The target was an AlpA family transcriptional regulator from Idiomarinaceae, and the binder was a two-helix minibinder of 94 residues.

Target sequence: MYQEPSPENRSEILKRYNQTERMLRSCEVLDMLAVSRTSWWRYEQANLVPPARTLGGLKYWRLSSILYFIENMPASRSESCAA

Starting design, the first template: SLKEKRQIKRMKKTLKDMKEMLEAAKPMLKKMKTMDEVRKFANKFRSEIDSAVAEESMKSNKKIAKEFKKQAKKIKKKAEKEFKKGLKRAKKNQ

A model of the two together, with the target as the first chain:
Amino acid sequence: MYQEPSPENRSEILKRYNQTERMLRSCEVLDMLAVSRTSWWRYEQANLVPPARTLGGLKYWRLSSILYFIENMPASRSESCAA
Amino acid sequence: SLKEKRQIKRMKKTLKDMKEMLEAAKPMLKKMKTMDEVRKFANKFRSEIDSAVAEESMKSNKKIAKEFKKQAKKIKKKAEKEFKKGLKRAKKNQ
Repeated sequence: MYQEPSPENRSEILKRYNQTERMLRSCEVLDMLAVSRTSWWRYEQANLVPPARTLGGLKYWRLSSILYFIENMPASRSESCAA
Repeated sequence: SLKEKRQIKRMKKTLKDMKEMLEAAKPMLKKMKTMDEVRKFANKFRSEIDSAVAEESMKSNKKIAKEFKKQAKKIKKKAEKEFKKGLKRAKKNQ
């Protein structure tokens, strides 16, 4: 289940990546993660990824949410074994 | 022409993705136990299609955007049939 980062976590992750907060569109998120639209949509339905924010019928994601998600994705082999 | 070719390629890919999403939605709908679950899922699916249409309308010329809207509408109609089936199944479980 996805959990949103705290304001402190957002600040720290943006600083770590030398980035300023901005909003990402679907295409940017898919490109960053190298994931298909259908897969991302499935993950959204399962609450496994950061939820989109909407404005005017368009979907956006905060950069800090995506970066935090990337950093906290489990390593498929090592984290599974370490349970 | 090159610009138009890129727009058409993107349109075709997006439509393919929407069709794949519809096929993925079918088994998800079968697992839903309440009408409320189906309604919430349907709203999210509709929103996803509407968002993709809005995006393409901003990026493509008038002719391509119009064709995209037409094809997306067909996919939405097929999705509505699936939502109806899901609602009927969920109603029986209430």

Every structure and every outcome described below was computed, with designs judged on their modelled binding interfaces; nothing was measured in the laboratory.

The first design carried two mutations in helix 2 of the binder, F41L and F45L. Grafting the pair onto the template left its predicted grip on the target about unchanged. In the template, Phe41 and Phe45 both packed against Trp41, a residue in a helix of the target. The variant's pose was too uncertain for its new contacts to be read. Leucine is also hydrophobic, which may be why the exchange cost little, but the two positions were not separated. The template was kept.

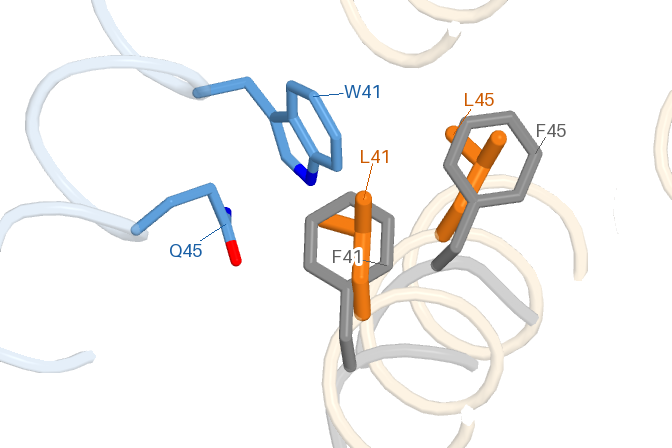
Close-up of F41L and F45L, with the old side chains in gray, the new ones in orange and the target's Trp41 and Gln45 in blue. Only one of the repeated predictions is pictured each time, with dashes for its possible hydrogen bonds; a bond that most other predictions lack is treated as absent in the text.

The second design combined F41I with E48F, again in helix 2. Our model estimated that the pair diminished binding. Glu48 of the template formed salt bridges with the target's Arg37 and Lys59 and packed on its Trp41, although it also lay close to the target's Glu44, a like charge. Phenylalanine cannot form salt bridges, and losing them probably hurt. With no reliable placement for the variant, the share owed to Ile41 stayed unknown, and the template stood.

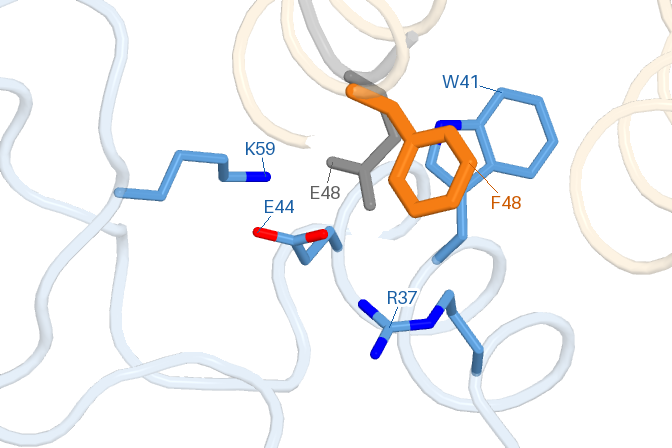
Close-up of E48F, with the target's Arg37, Trp41, Glu44 and Lys59.

The third design paired A24V in helix 1 with E48Q in helix 2. The double variant was predicted to show weaker binding than the template. Ala24 had made only slight contact with the target's Trp41 and Arg42, whereas Glu48 held the two salt bridges just described. Glutamine is similar in size to glutamate but uncharged, so the loss of charge is a plausible cause. The prediction did not settle on a pose, and the effect of Val24 could not be told apart. Neither mutation was carried forward.

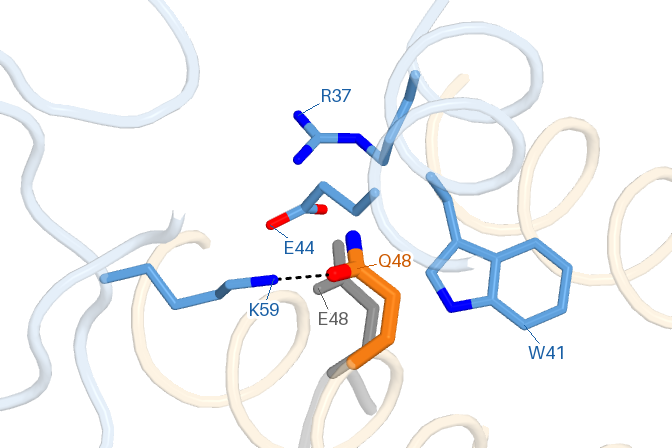
Close-up of E48Q, with the target's Arg37, Trp41, Glu44 and Lys59.

The fourth design had a single mutation, E55M, further along helix 2. The variant showed poorer predicted binding. Glu55 had only grazed the target's Arg25, Cys27 and Leu58, and no trustworthy contacts were available for Met55. Methionine carries no charge, so a favorable attraction to the target's Arg25 may have been lost. The template remained as it was.

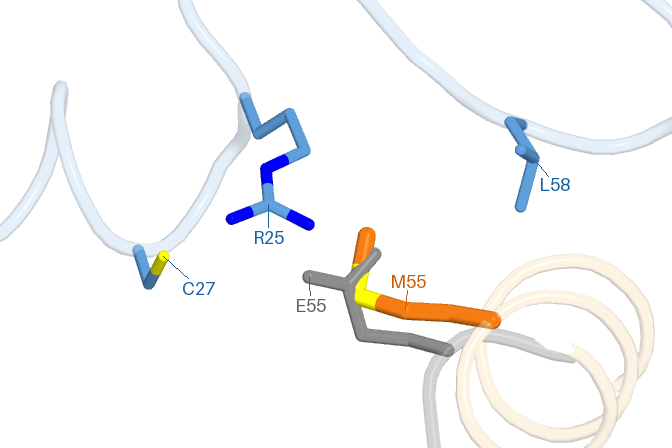
Close-up of E55M, with the target's Arg25, Cys27 and Leu58.

The fifth design tested F41M alone. Relative to the template, the mutation made the predicted interaction with the target neither clearly stronger nor clearly weaker. Phe41 had packed on the target's Trp41, while Met41 kept no steady contact. Other binder residues shifted: Ala25 now packed on Trp41, and Lys44 and Met28 on the target's Gln45, as Met28 gave up Trp41 and Arg42. These new contacts may have offset the lost aromatic one. The template was retained.

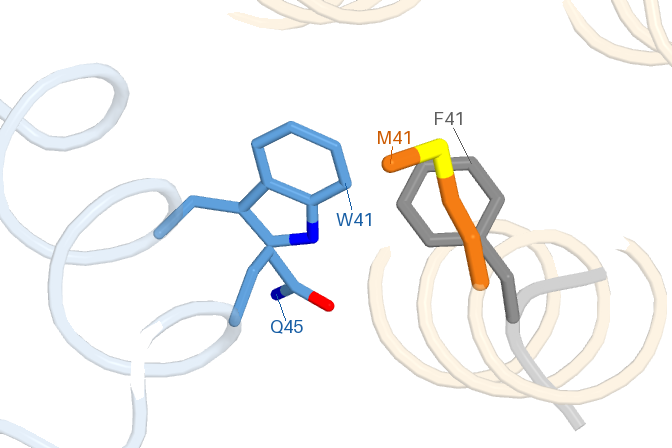
Close-up of F41M, with the target's Trp41 and Gln45.

The sixth design carried A25N in helix 1. Grafting this mutation onto the template loosened its predicted grip on the target. Ala25 had sat lightly against the target's Trp41, and Asn25 could not be placed with confidence. Asparagine is larger and more polar than alanine, which probably suits a position beside a tryptophan less well. Ala25 was therefore kept.

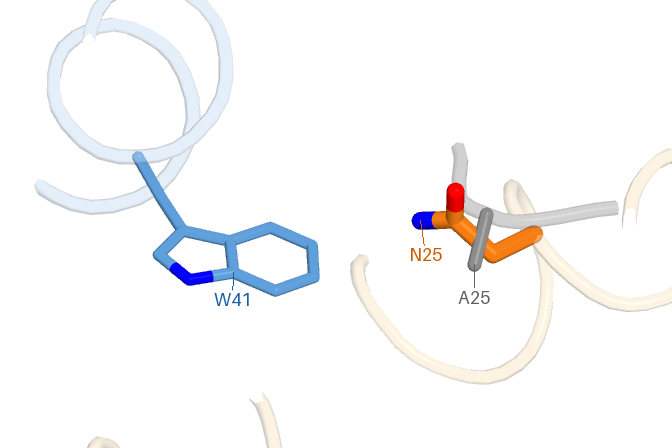
Close-up of A25N, with the target's Trp41.

The seventh design changed two neighbors in helix 1, A24G and A25R. Our model estimated that together they diminished binding. Both alanines had made light contact with the target's Trp41, and Ala24 also with its Arg42. No dependable pose emerged for the variant. Arginine put a long, charged side chain where a small nonpolar one had been, which may have been unfavorable, but the contribution of Gly24 was not isolated. The template did not change.

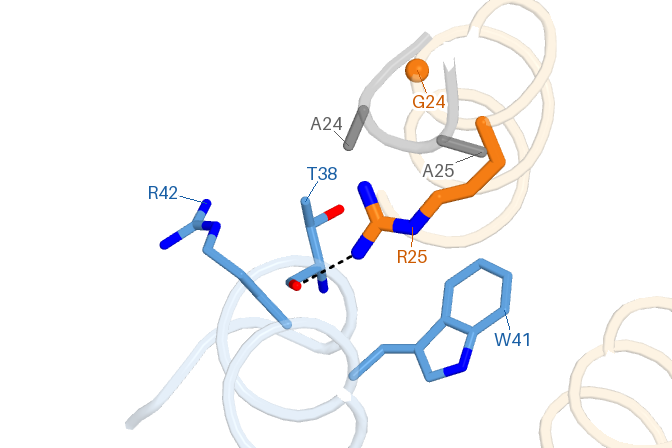
Close-up of A25R and A24G, with the target's Thr38, Trp41 and Arg42.

The eighth design joined F45A to E48R in helix 2. This variant, too, was predicted to show weaker binding than the template. Phe45 had packed on the target's Trp41, and Glu48 had bridged its Arg37 and Lys59. Arginine reverses the charge at position 48 and would be expected to repel those two basic residues, while alanine leaves much less surface to cover the tryptophan. The variant's own contacts were not resolved, nor was the balance between the two losses. Both mutations were set aside.

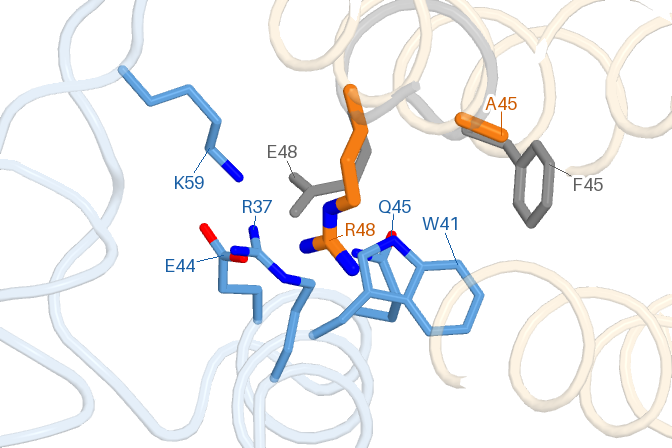
Close-up of E48R and F45A, the variant laid onto the earlier design's pose, with the target's Arg37, Trp41, Glu44, Gln45 and Lys59.

The ninth design carried K44Q, also in helix 2. The variant showed roughly unchanged predicted binding. Lys44 had touched the target's Gln45 only lightly, and Gln44 did the same. Elsewhere, Met28 of the binder no longer packed on the target's Arg42. One polar side chain had replaced another at a minor contact, which is consistent with the small effect. Lys44 stayed in the template.

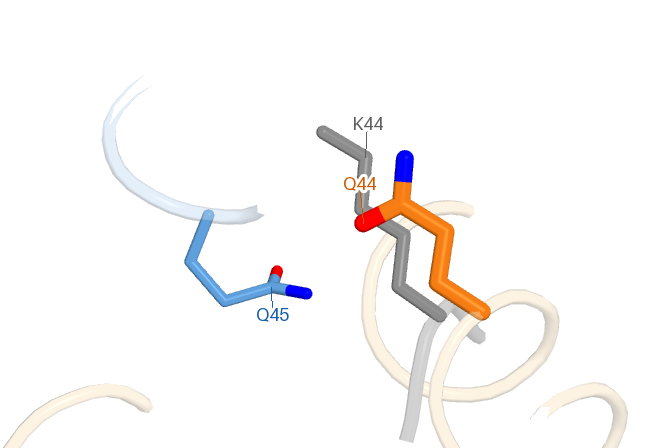
Close-up of K44Q, with the target's Gln45.

The tenth design combined P27E in helix 1 with E48D in helix 2. Relative to the template, the pair made the predicted interaction with the target far stronger. Neither Pro27 nor Glu27 held a steady target contact. Asp48 kept the salt bridge to the target's Lys59 and the packing on Trp41 and gained a hydrogen bond to Trp41, but gave up the bridge to Arg37; the close approach to Glu44 was also gone. Met28 newly packed on the target's Gln45, while Met21 lost Thr38. The shorter acid probably kept the useful charge while easing the repulsion, though the share due to Glu27 is unknown. Both mutations entered the template.

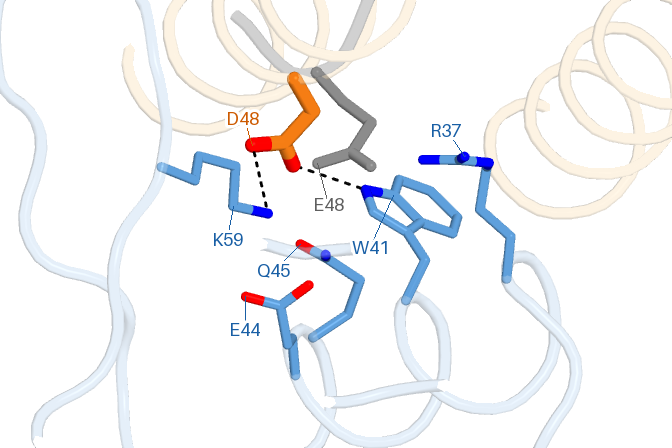
Close-up of E48D, with the target's Arg37, Trp41, Glu44, Gln45 and Lys59.

The eleventh design, built on that new template, carried A24T and F41I. Grafting the two mutations onto it greatly loosened its predicted grip on the target. Ala24 had lightly touched the target's Trp41 and Arg42, and Phe41 had packed on Trp41. The variant's interface was not modelled confidently enough to compare. The loss of an aromatic ring facing Trp41 may have contributed, but the pair does not show which mutation did the damage. The template was unchanged.

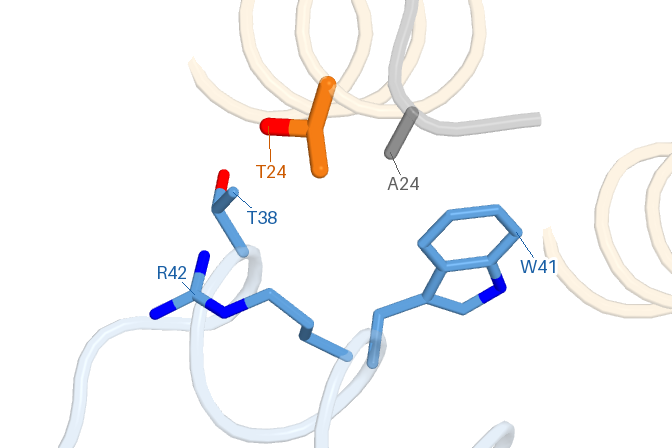
Close-up of A24T, with the target's Thr38, Trp41 and Arg42.

The twelfth design brought A24V in helix 1 together with A54L in helix 2. Our model estimated that the pair boosted binding. Val24 packed firmly on the target's Trp41 and Arg42, which Ala24 had only brushed. Leu54 packed on the target's Gly57 and Leu58, where Ala54 had made slight contact with Leu58 alone. Met21 also regained its packing on Thr38. Larger hydrophobic side chains probably filled space that the alanines had left open, at one site or both. Val24 and Leu54 were carried forward.

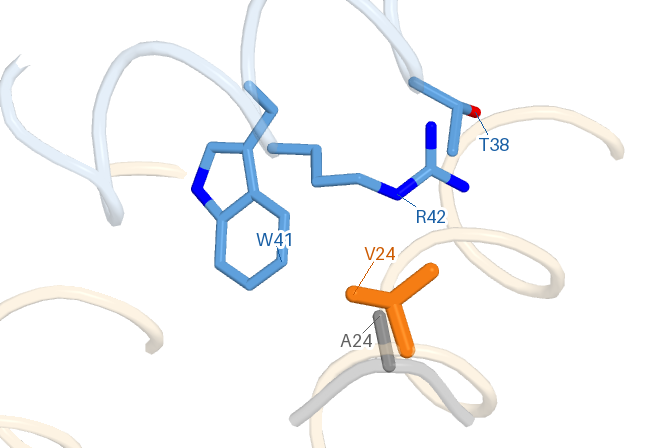
Close-up of A24V, with the target's Thr38, Trp41 and Arg42.

The thirteenth design returned to position 41 with F41Y alone. This variant was predicted to show much weaker binding than the template. Tyr41 still packed on the target's Trp41 and even added Gln45. Elsewhere, however, the backbone hydrogen bond from Asp17 to the target's Thr38 disappeared, as did the packing of Met21 on Thr38 and of Met28 on Gln45. The added hydroxyl may have been poorly accommodated, but the contacts do not fully explain so large a drop. Phe41 was kept.

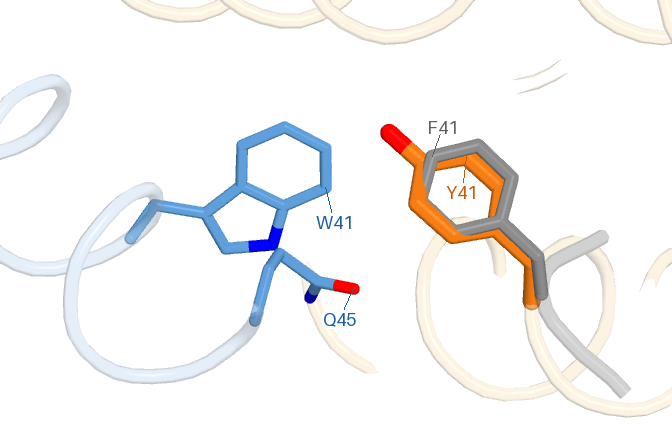
Close-up of F41Y, with the target's Trp41 and Gln45.

The fourteenth design paired R10D in helix 1 with F45I in helix 2. The variant showed far poorer predicted binding. Residue 10 had no steady target contact either as arginine or as aspartate. Ile45 still packed on the target's Trp41, but Phe41 no longer did, and Glu20 lost its packing on Thr38. Isoleucine lacks the aromatic ring of phenylalanine, which may have weakened the cover over Trp41, although a part played by Asp10 cannot be excluded. The template stood.

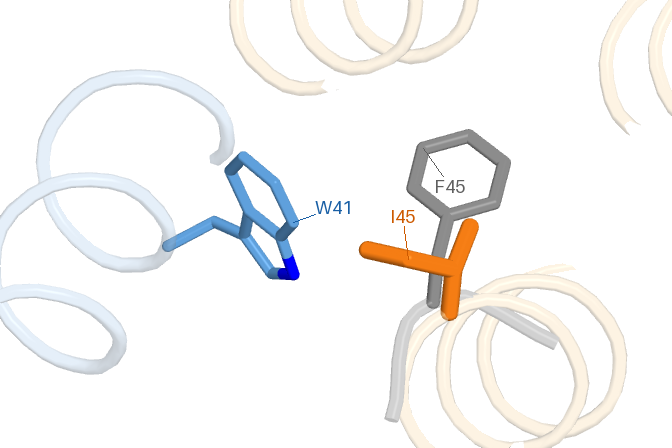
Close-up of F45I, with the target's Trp41.

The fifteenth design carried A52M in helix 2. Relative to the template, this single mutation made the predicted interaction with the target stronger. Ala52 had only skimmed the target's Arg37, whereas Met52 packed on it. The gain came despite the loss of the Asp17 backbone hydrogen bond to Thr38 and of Met21's packing on the same residue. The longer side chain probably covered more of the arginine. Met52 joined the template.

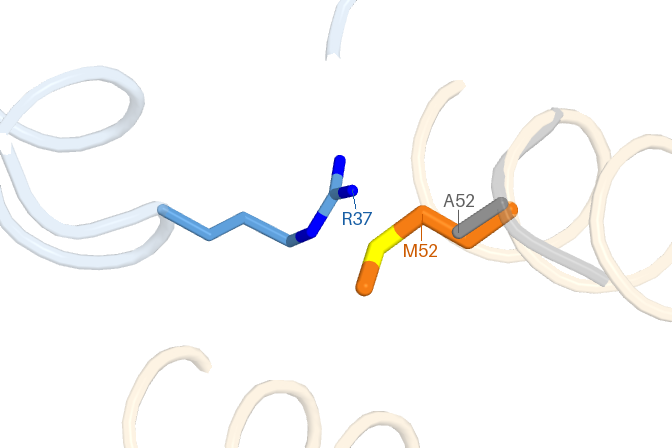
Close-up of A52M, with the target's Arg37.

The sixteenth design combined D17L in helix 1 with D48Y in helix 2. Grafting both onto the template greatly loosened its predicted grip on the target. Asp17 had packed on and formed a salt bridge with the target's Arg37, and Asp48 had paired with Lys59 while contacting Trp41. Neither leucine nor tyrosine carries the negative charge these bridges need, a likely reason for the loss. The variant's contacts could not be read, and the two effects were not separated. Both aspartates were retained.

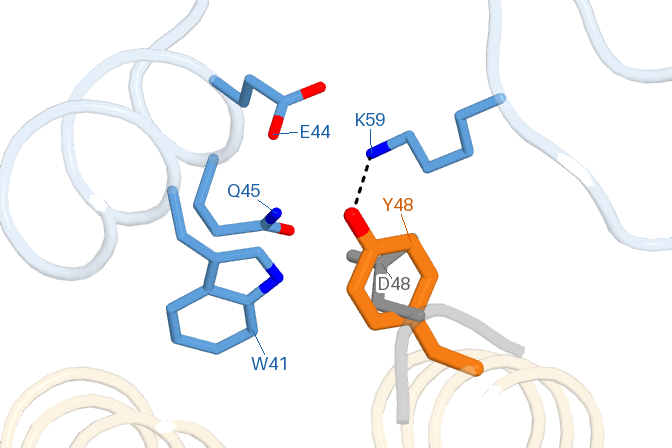
Close-up of D48Y, with the target's Trp41, Glu44, Gln45 and Lys59.

The seventeenth design carried F41I and L54D, both in helix 2. Our model estimated that the pair diminished binding. Ile41 packed on the target's Trp41 and Gln45, so contact at that position survived. Asp54, by contrast, only grazed the target's Leu58 and lost Gly57, and the binder's Met58 let go of Leu58 as well. A charged side chain is a poor match for a leucine, which probably contributed. The template was not altered.

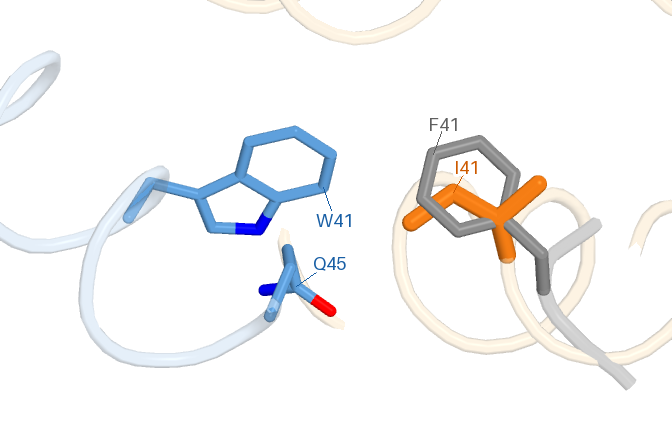
Close-up of F41I, with the target's Trp41 and Gln45.

The best design overall was therefore the template left by the fifteenth, which differed from the start by A24V, P27E, E48D, A52M and A54L. It was predicted to bind far better than the starting design.

Final design: SLKEKRQIKRMKKTLKDMKEMLEVAKEMLKKMKTMDEVRKFANKFRSDIDSMVLEESMKSNKKIAKEFKKQAKKIKKKAEKEFKKGLKRAKKNQ

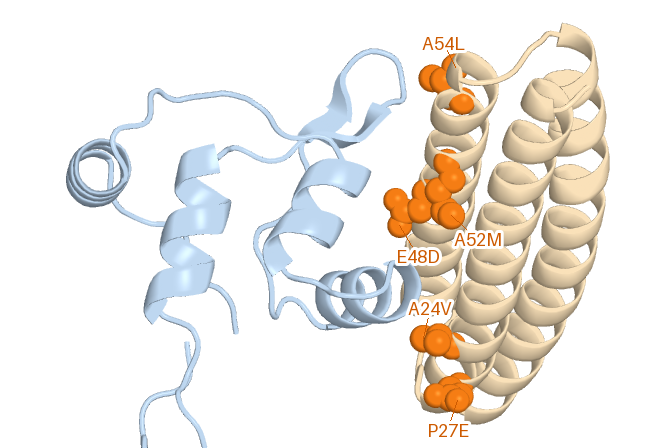
The whole final complex, with the target in pale blue, the binder in pale orange and the side chains that differ from the start as orange spheres.

Taken together, the predictions favor a binder that covers the target's Trp41 with hydrophobic side chains and places acids beside its basic residues. Phe41 and Phe45 supplied the aromatic part of that cover. At position 41, methionine alone was tolerated and tyrosine alone was strongly disfavored; isoleucine appeared only in losing pairs, and position 45 was never tested alone. Position 24 appears to suit valine, though only in company with Leu54, while Ala25 is best left small and nonpolar. Position 48 seems to need a negative charge, with aspartate preferred to glutamate, but every mutation there came with a partner. Asp17 and Glu27 formed salt bridges with the target's Arg37 and Arg42 in the final model, and Glu55 was better kept than replaced by methionine. Met52, the one gain seen in isolation, favored a long hydrophobic side chain over Arg37, and Leu54 and Met58 did similar work on the target's Leu58. What the predictions advise against is removing or reversing the acids near Arg37 and Lys59, placing a polar side chain at position 25 and, less certainly, placing a charged one at position 54.